# Tuning an antibody against a HigB toxin

The target is a type II toxin-antitoxin system HigB family toxin from Sphaerotilaceae.

Target sequence: MNVVSQTRLRLFWTTHPTAKGSLANWYRTVSHARWTCFADVRKTYNSADLVGNFVVFNIGDYFRVVVDIAYATRHVYIKHVFTHPEYERWNP

Starting antibody Fv, numbered sequentially along each chain: VH: QVQLVQSGAEVKKPGSSVKVSCKASGYTFTKYTINWVRQAPGQGLEWMGWIDPYDGSPYYNPKFKGRVTITADKSTSTAYMELSSLRSEDTAVYYCARGTDYTPLAYWGQGTTVTVSS VL: DIVMTQSPDSLAVSLGERATINCRSSQSLDDDDDVIFLEWYQQKPGQPPKLLIYKASTRASGVPDRFSGSGSGTDFTLTISSLQAEDVAVYYCFHEGVLENTFGGGTKVEIK

Co-folded model of the target and the binder:
Amino acid sequence: MNVVSQTRLRLFWTTHPTAKGSLANWYRTVSHARWTCFADVRKTYNSADLVGNFVVFNIGDYFRVVVDIAYATRHVYIKHVFTHPEYERWNP
Amino acid sequence: QVQLVQSGAEVKKPGSSVKVSCKASGYTFTKYTINWVRQAPGQGLEWMGWIDPYDGSPYYNPKFKGRVTITADKSTSTAYMELSSLRSEDTAVYYCARGTDYTPLAYWGQGTTVTVSS
Amino acid sequence: DIVMTQSPDSLAVSLGERATINCRSSQSLDDDDDVIFLEWYQQKPGQPPKLLIYKASTRASGVPDRFSGSGSGTDFTLTISSLQAEDVAVYYCFHEGVLENTFGGGTKVEIK
Repeated sequence: MNVVSQTRLRLFWTTHPTAKGSLANWYRTVSHARWTCFADVRKTYNSADLVGNFVVFNIGDYFRVVVDIAYATRHVYIKHVFTHPEYERWNP
Repeated sequence: QVQLVQSGAEVKKPGSSVKVSCKASGYTFTKYTINWVRQAPGQGLEWMGWIDPYDGSPYYNPKFKGRVTITADKSTSTAYMELSSLRSEDTAVYYCARGTDYTPLAYWGQGTTVTVSS
Repeated sequence: DIVMTQSPDSLAVSLGERATINCRSSQSLDDDDDVIFLEWYQQKPGQPPKLLIYKASTRASGVPDRFSGSGSGTDFTLTISSLQAEDVAVYYCFHEGVLENTFGGGTKVEIK
């Protein structure tokens, strides 16, 4: 998949340095993935959730990545990177 | 205070391996990534890779493809860099460095000189 | 893969004069979020590097005001407004990528 807005990862881990390893691995995995539907996403990340039009990944113990996936063009748009409390307060 | 103390200088033969240690103190070891950087005599800085000690995830500069291994031991707060199949061009000072909230390379070890000669 | 290219390789400047060091990236470092992951390091002989500038233009703590960083896109500059004797060093630009980090080739600054 082509991952867009990856600067949001770097901005997040500059203030949350324990997130770097897990988010970098997420980025690497998604960059090599060939997802055609949400079922494919769940084969890679079995805890991934559909929330409205967004896909939400649980990354490590404490982090969430919120994306919009365009399967036809193979694009993954990073919308938010959150801690667990930030995600709980987020209203899609 | 944050300190990164590296293992001592090493002299190696071509084709052998070297493992450099970086013992961290003065902070929670699993909180920050450790980067490895080398510098050949009279040359510039070359980034080798990083490790996140929190989950043990490493990433390697592709230029070292398959020769570098970076690990972390949480129980001793120590990161390791192993370089295999040594060549004379691998003669360098090897540094470990820890990030902060705004840079990956804020605190540096003292450096470890590795000399590869026959 | 981002390549960082510095110029010049070496620079001789009289005490009190301006030193200017250039760094060019192979791709734009600008993003939608107006944050530029470009850093400048100073290295004196026999010492590890020391952070001078981060986010292209922000001075690290304890770095004298004579050091400034500027630039955007692919072109970045470190300026030493009035060179001091203690500023004799090699200077490196650095980019933090998502996976890979990259140094420039370095610029040696000497007193003329």

Every complex here is modeled, and every binding outcome is a prediction rather than a measurement.

## The loops along the target's first helix

The first step is heavy D101->L + light D31->E. Put simply, it is predicted to make the binder stick far less tightly. Light D31 hydrogen-bonds to target T7, while heavy D101 only grazes target T14, T15 and P17. A longer glutamate may overshoot that bond, but the variant has no reliable pose, so neither swap can be singled out.

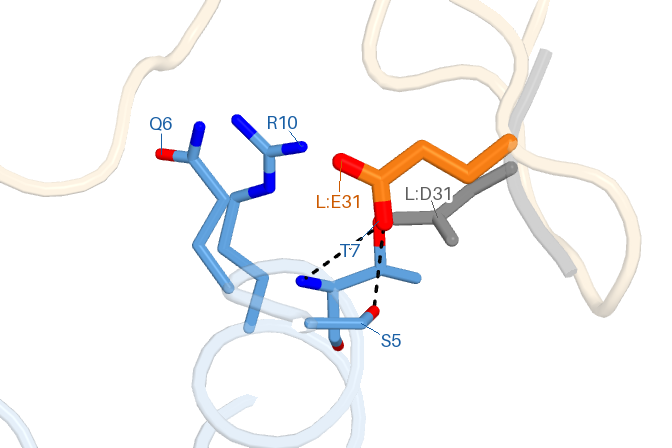
Light D31->E near target S5, Q6, T7 and R10, with the old side chain gray, the new one orange and the target blue. Each close-up shows one of several predicted models, with close polar atoms joined by dashes; some don't hold up in repeat predictions, and the text doesn't count them.

With light F37->N + light V98->D, the binder is expected to bind far more weakly. In the baseline, still the starting design, light F37 lies against target T7, R10 and L11, and light V98 nestles among target Q6, R10, W13 and Y27. The variant cannot be placed with confidence. Polar replacements probably give up hydrophobic packing, and burying a charge is costly.

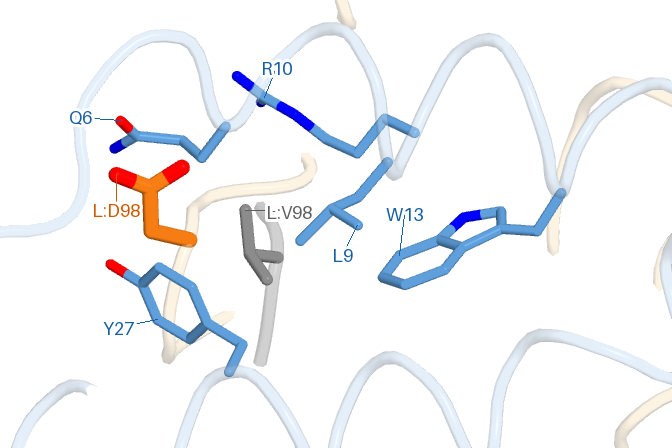
Light V98->D, laid onto the earlier design's pose, among target Q6, R10, W13 and Y27.

Next comes heavy D101->N + light D33->E: a probable improvement in modeled binding. Light D33 touched only target T7, whereas the longer glutamate also reaches target L11 and forms a salt bridge with target R8. Heavy N101 and Y102 both settle against target T14. Either swap could be responsible, and both enter the baseline.

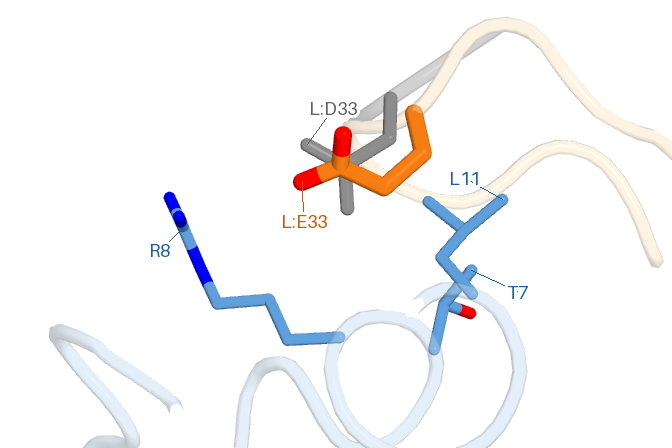
Light D33->E beside target T7, R8 and L11.

## The heavy chain from target T14 to N25

For the heavy T33->S + heavy Y102->W variant, predicted binding is better. Serine keeps threonine's contact with target K20, and the broader tryptophan ring covers target L11 as well as T14. Heavy K31 also picks up target P17. The added packing may explain the gain, and the pair is carried forward.

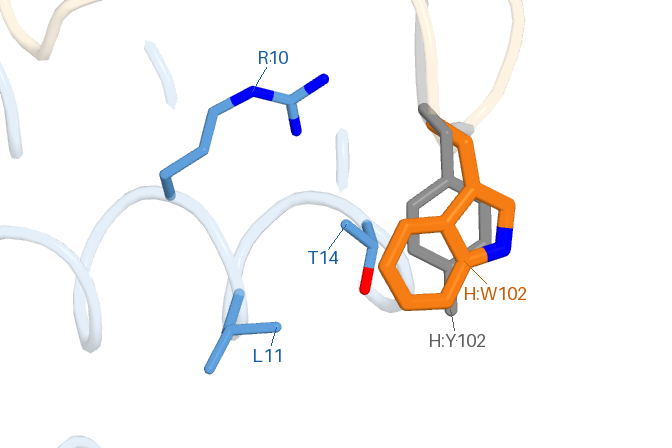
Heavy Y102->W beside target R10, L11 and T14.

Consider heavy S33->I + heavy T100->Y, which leaves computed binding about the same. Isoleucine still rests on target K20, and neither residue at heavy 100 holds a steady contact. Light E96 gains a hydrogen bond to target W13, while heavy K31 and N101 let go of target P17 and T14, respectively. These shifts may cancel, and the baseline stays.

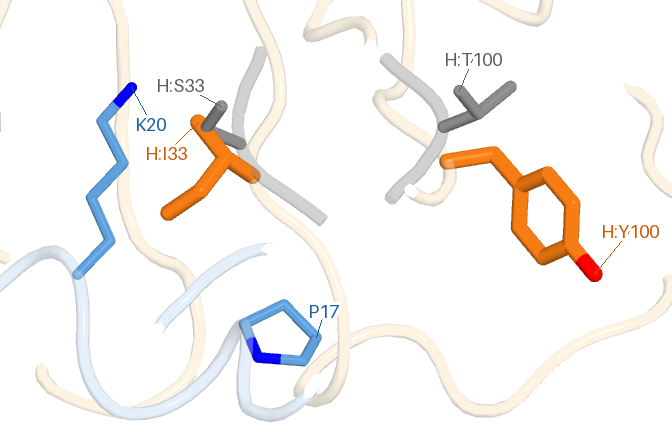
Heavy S33->I + heavy T100->Y with target P17 and K20.

Heavy S57->M + heavy N101->S, put simply, is predicted to loosen the binder's hold. Serine at heavy 101 preserves asparagine's packing and hydrogen bond to the backbone of target T14. Methionine at heavy 57, however, loses the hydrogen bond to target N25 and only brushes the surface, while heavy D52 and D55 lose their bonds to the target backbone. That suggests a disturbed CDR-H2 loop, and the pair is dropped.

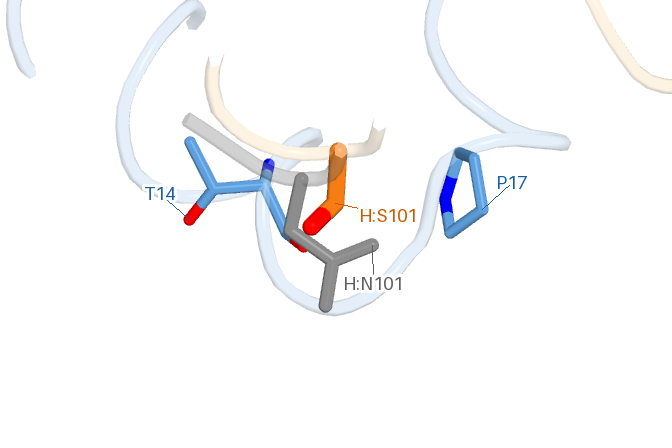
Heavy N101->S near target T14 and P17.

## Around target K20 and R8

With heavy D52->E + light V35->E, binding is expected to be far weaker. The heavy glutamate trades a hydrogen bond to the backbone of target G21 for a salt bridge with target K20, and heavy W50 loses contact with both residues. Light 35 shifts from target L11 to T7. The new bridge apparently cannot repay the lost fit.

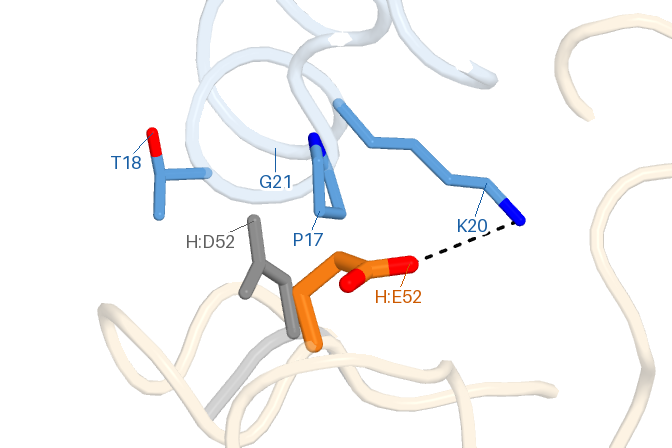
Heavy D52->E beside target P17, T18, K20 and G21.

The prediction for heavy S33->E + heavy Y54->N: a large impairment. Glutamate adds a salt bridge to target K20, and asparagine keeps tyrosine's contact with target T18 while hydrogen-bonding to its backbone. Light F37 slips off target T7, but the contacts do not explain so large a drop.

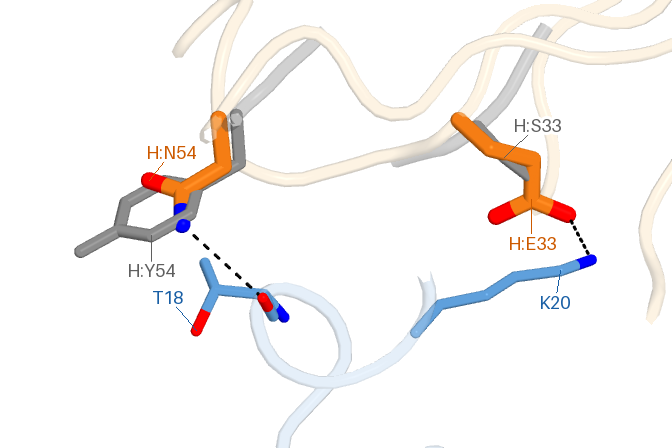
Heavy S33->E + heavy Y54->N with target T18 and K20.

For the heavy S33->L + light E33->R variant, the modeled interface binds far worse. Arginine touches the same residues as light E33 did, but puts a positive charge beside target R8, likely turning attraction into repulsion. Leucine may contribute too: it stays on target K20, while heavy W50 loses that contact and heavy D52 loses its bond to target G21.

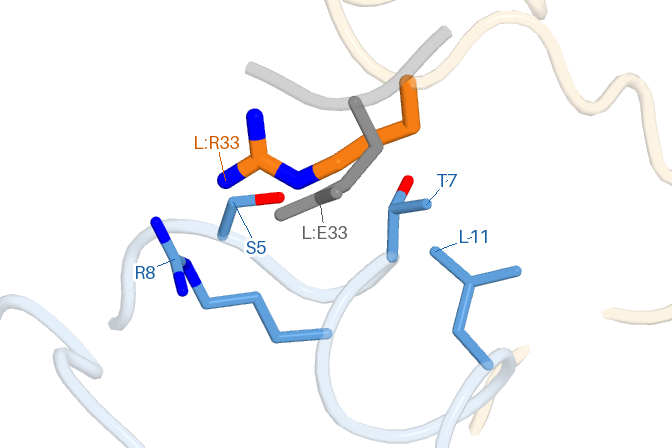
Light E33->R near target S5, T7, R8 and L11.

## CDR-H3 beside target T14

Consider heavy T100->Y + heavy W102->Y, which improves predicted binding. Heavy 102 returns to tyrosine, keeping target T14 but releasing L11, and heavy Y100 makes no lasting contact. Light E96 gains its hydrogen bond to target W13, while heavy N101 leaves target T14. The contacts offer no clear explanation, though heavy Y100 might shape the loop, with any benefit masked earlier by heavy I33. This becomes the baseline.

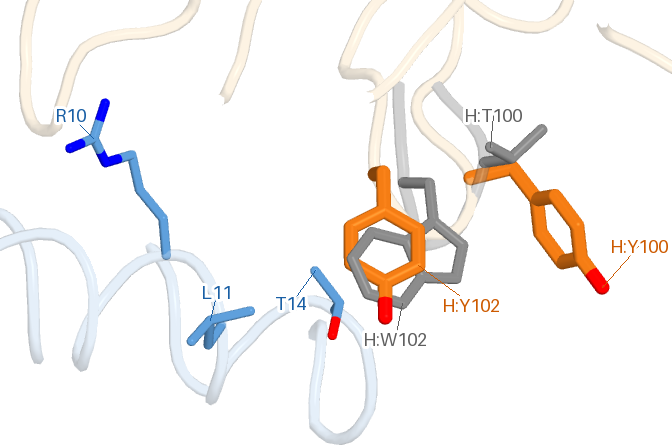
Heavy W102->Y + heavy T100->Y with target R10, L11 and T14.

## CDR-L3 and the neighboring aromatics

Put simply, light E96->D + light V98->I is predicted to make the binder stick far less tightly. Light E96 hydrogen-bonds to target R10 through its backbone, bonds to target W13 and forms a salt bridge with target K20. Light V98 fits among target Q6, L9, R10, W13 and Y27. Aspartate may fall short and isoleucine may crowd, but no dependable pose emerges to check either idea.

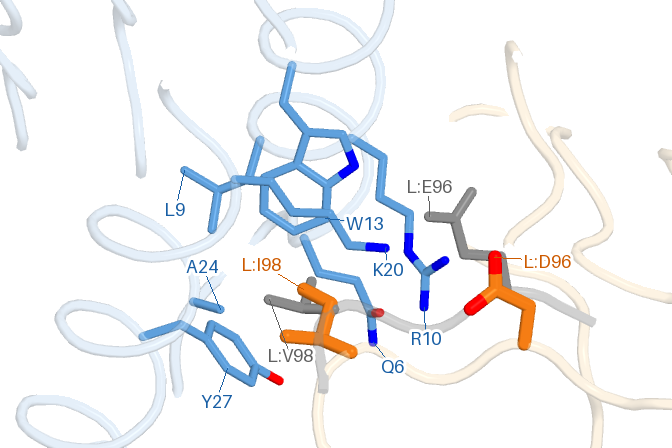
Light V98->I + light E96->D among target R10, W13, K20 and Y27.

With light E33->D + light V98->L, the binder is expected to hold far less tightly. Its placement becomes uncertain. Shortening light 33 probably forfeits the bridge to target R8, yet the starting design docked with aspartate there. Suspicion therefore also falls on leucine, which may not fit valine's niche by target W13 and Y27.

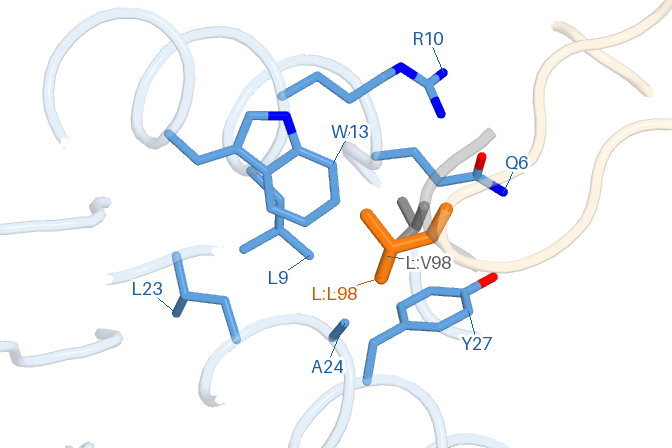
Light V98->L among target Q6, L9, R10, W13 and Y27.

Heavy W50->Y + light F37->K on the target: a large predicted impairment. Heavy W50 covers target K20, G21 and A24, and light F37 spans target T7, R10, L11 and T14. Tyrosine offers less surface, and lysine would bring positive charge near target R10. Without a trustworthy pose, both explanations remain guesses.

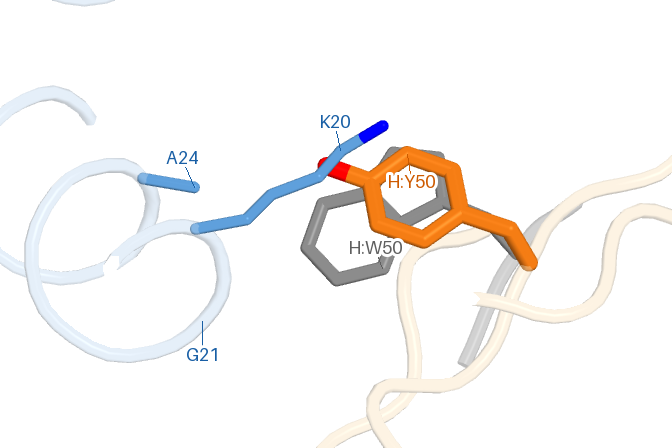
Heavy W50->Y, laid onto the earlier design's pose, beside target K20, G21 and A24.

## The aspartates of CDR-H2 and CDR-L1

For the heavy S33->Y + heavy D55->S variant, computed binding is far worse. Where heavy S33 only skimmed target K20, tyrosine presses against it and bonds to the backbone of target G21. But heavy 55 loses its bond to the backbone of target S22, heavy K31 and Y32 leave target P17, and heavy W50 leaves target G21. The bulky ring may displace its neighbors.

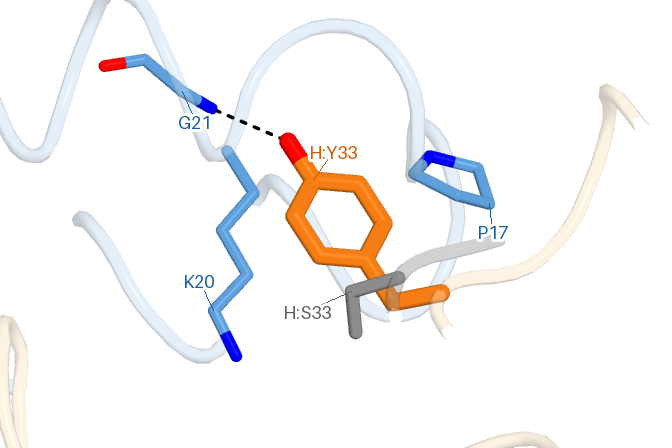
Heavy S33->Y near target P17, K20 and G21.

Consider light D31->N + light G97->Y, which sharply worsens predicted binding. Light D31 hydrogen-bonds to both the backbone and side chain of target T7, and light G97 sits just within reach of target R10 and W13. Removing the charge may weaken those bonds, and tyrosine may lack room where glycine fits. The variant finds no convincing binding position.

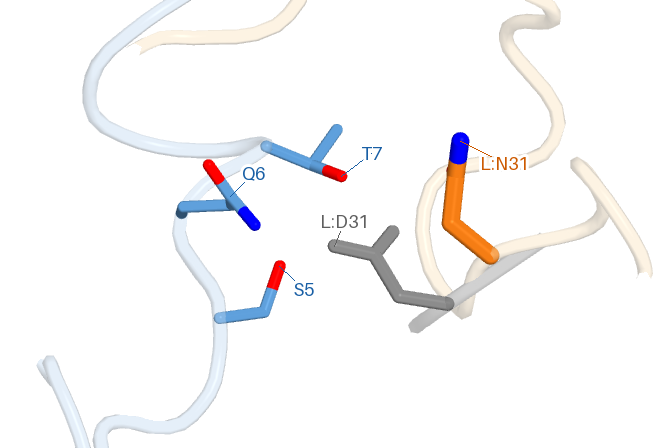
Light D31->N beside target S5, Q6 and T7.

Heavy D52->F + light D32->N, put simply, is predicted to weaken binding greatly. Phenylalanine lies against target T18, K20 and G21 but cannot make aspartate's hydrogen bond to the G21 backbone. Light 32 loses its hydrogen bond to target S5 and its salt bridge with target R8. Extra packing seems a poor substitute for these polar contacts, and the baseline stands.

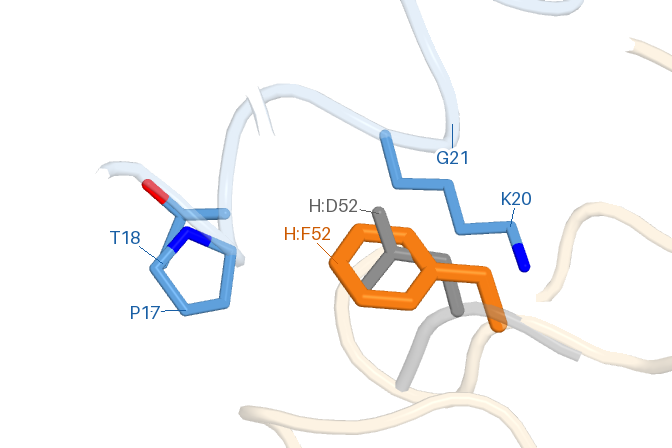
Heavy D52->F beside target P17, T18, K20 and G21.

## The whole interface

The best design carries heavy T33->S + heavy T100->Y + heavy D101->N + light D33->E. It is predicted to bind far better than the start, with a confidently modeled interface.

Final sequence: VH: QVQLVQSGAEVKKPGSSVKVSCKASGYTFTKYSINWVRQAPGQGLEWMGWIDPYDGSPYYNPKFKGRVTITADKSTSTAYMELSSLRSEDTAVYYCARGYNYTPLAYWGQGTTVTVSS VL: DIVMTQSPDSLAVSLGERATINCRSSQSLDDDEDVIFLEWYQQKPGQPPKLLIYKASTRASGVPDRFSGSGSGTDFTLTISSLQAEDVAVYYCFHEGVLENTFGGGTKVEIK

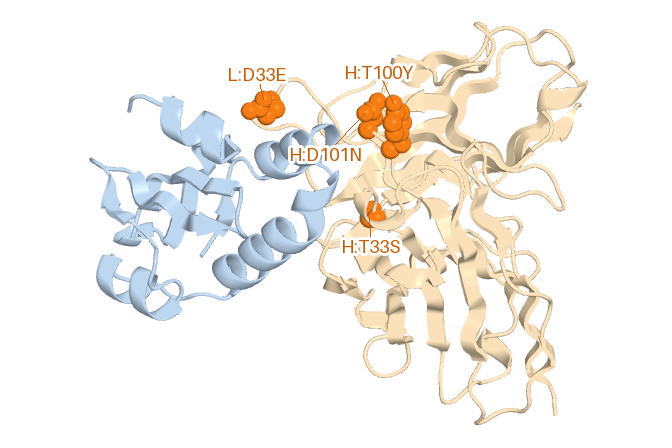
The final complex, with the target pale blue, the binder pale orange and side chains that differ from the start as orange spheres.

Because the swaps came in pairs, preferences at single positions are inferences. On the light chain, the predictions favor an acidic CDR-L1: D31 bonding to target T7, with D32 and the longer E33 pairing with target R8. They favor hydrophobic light V35 and F37 over target L11, glutamate at light 96 to reach target W13 and K20, and compact light V98 by target W13 and Y27, flanked by light L99.

On the heavy chain, they favor W50 across target K20 to A24, and short polar D52, D55 and S57 bonding to target G21, S22 and N25. Serine suits heavy 33, and heavy Y100, N101 and Y102 form the best CDR-H3 tried, with Y102 on target T14.

The predictions argue against positive charge near target R8 or R10, larger or charged residues at light 98, and longer side chains at heavy 52 or 57. Even a new salt bridge to target K20 is no reason to disturb the packing and backbone hydrogen bonds around it.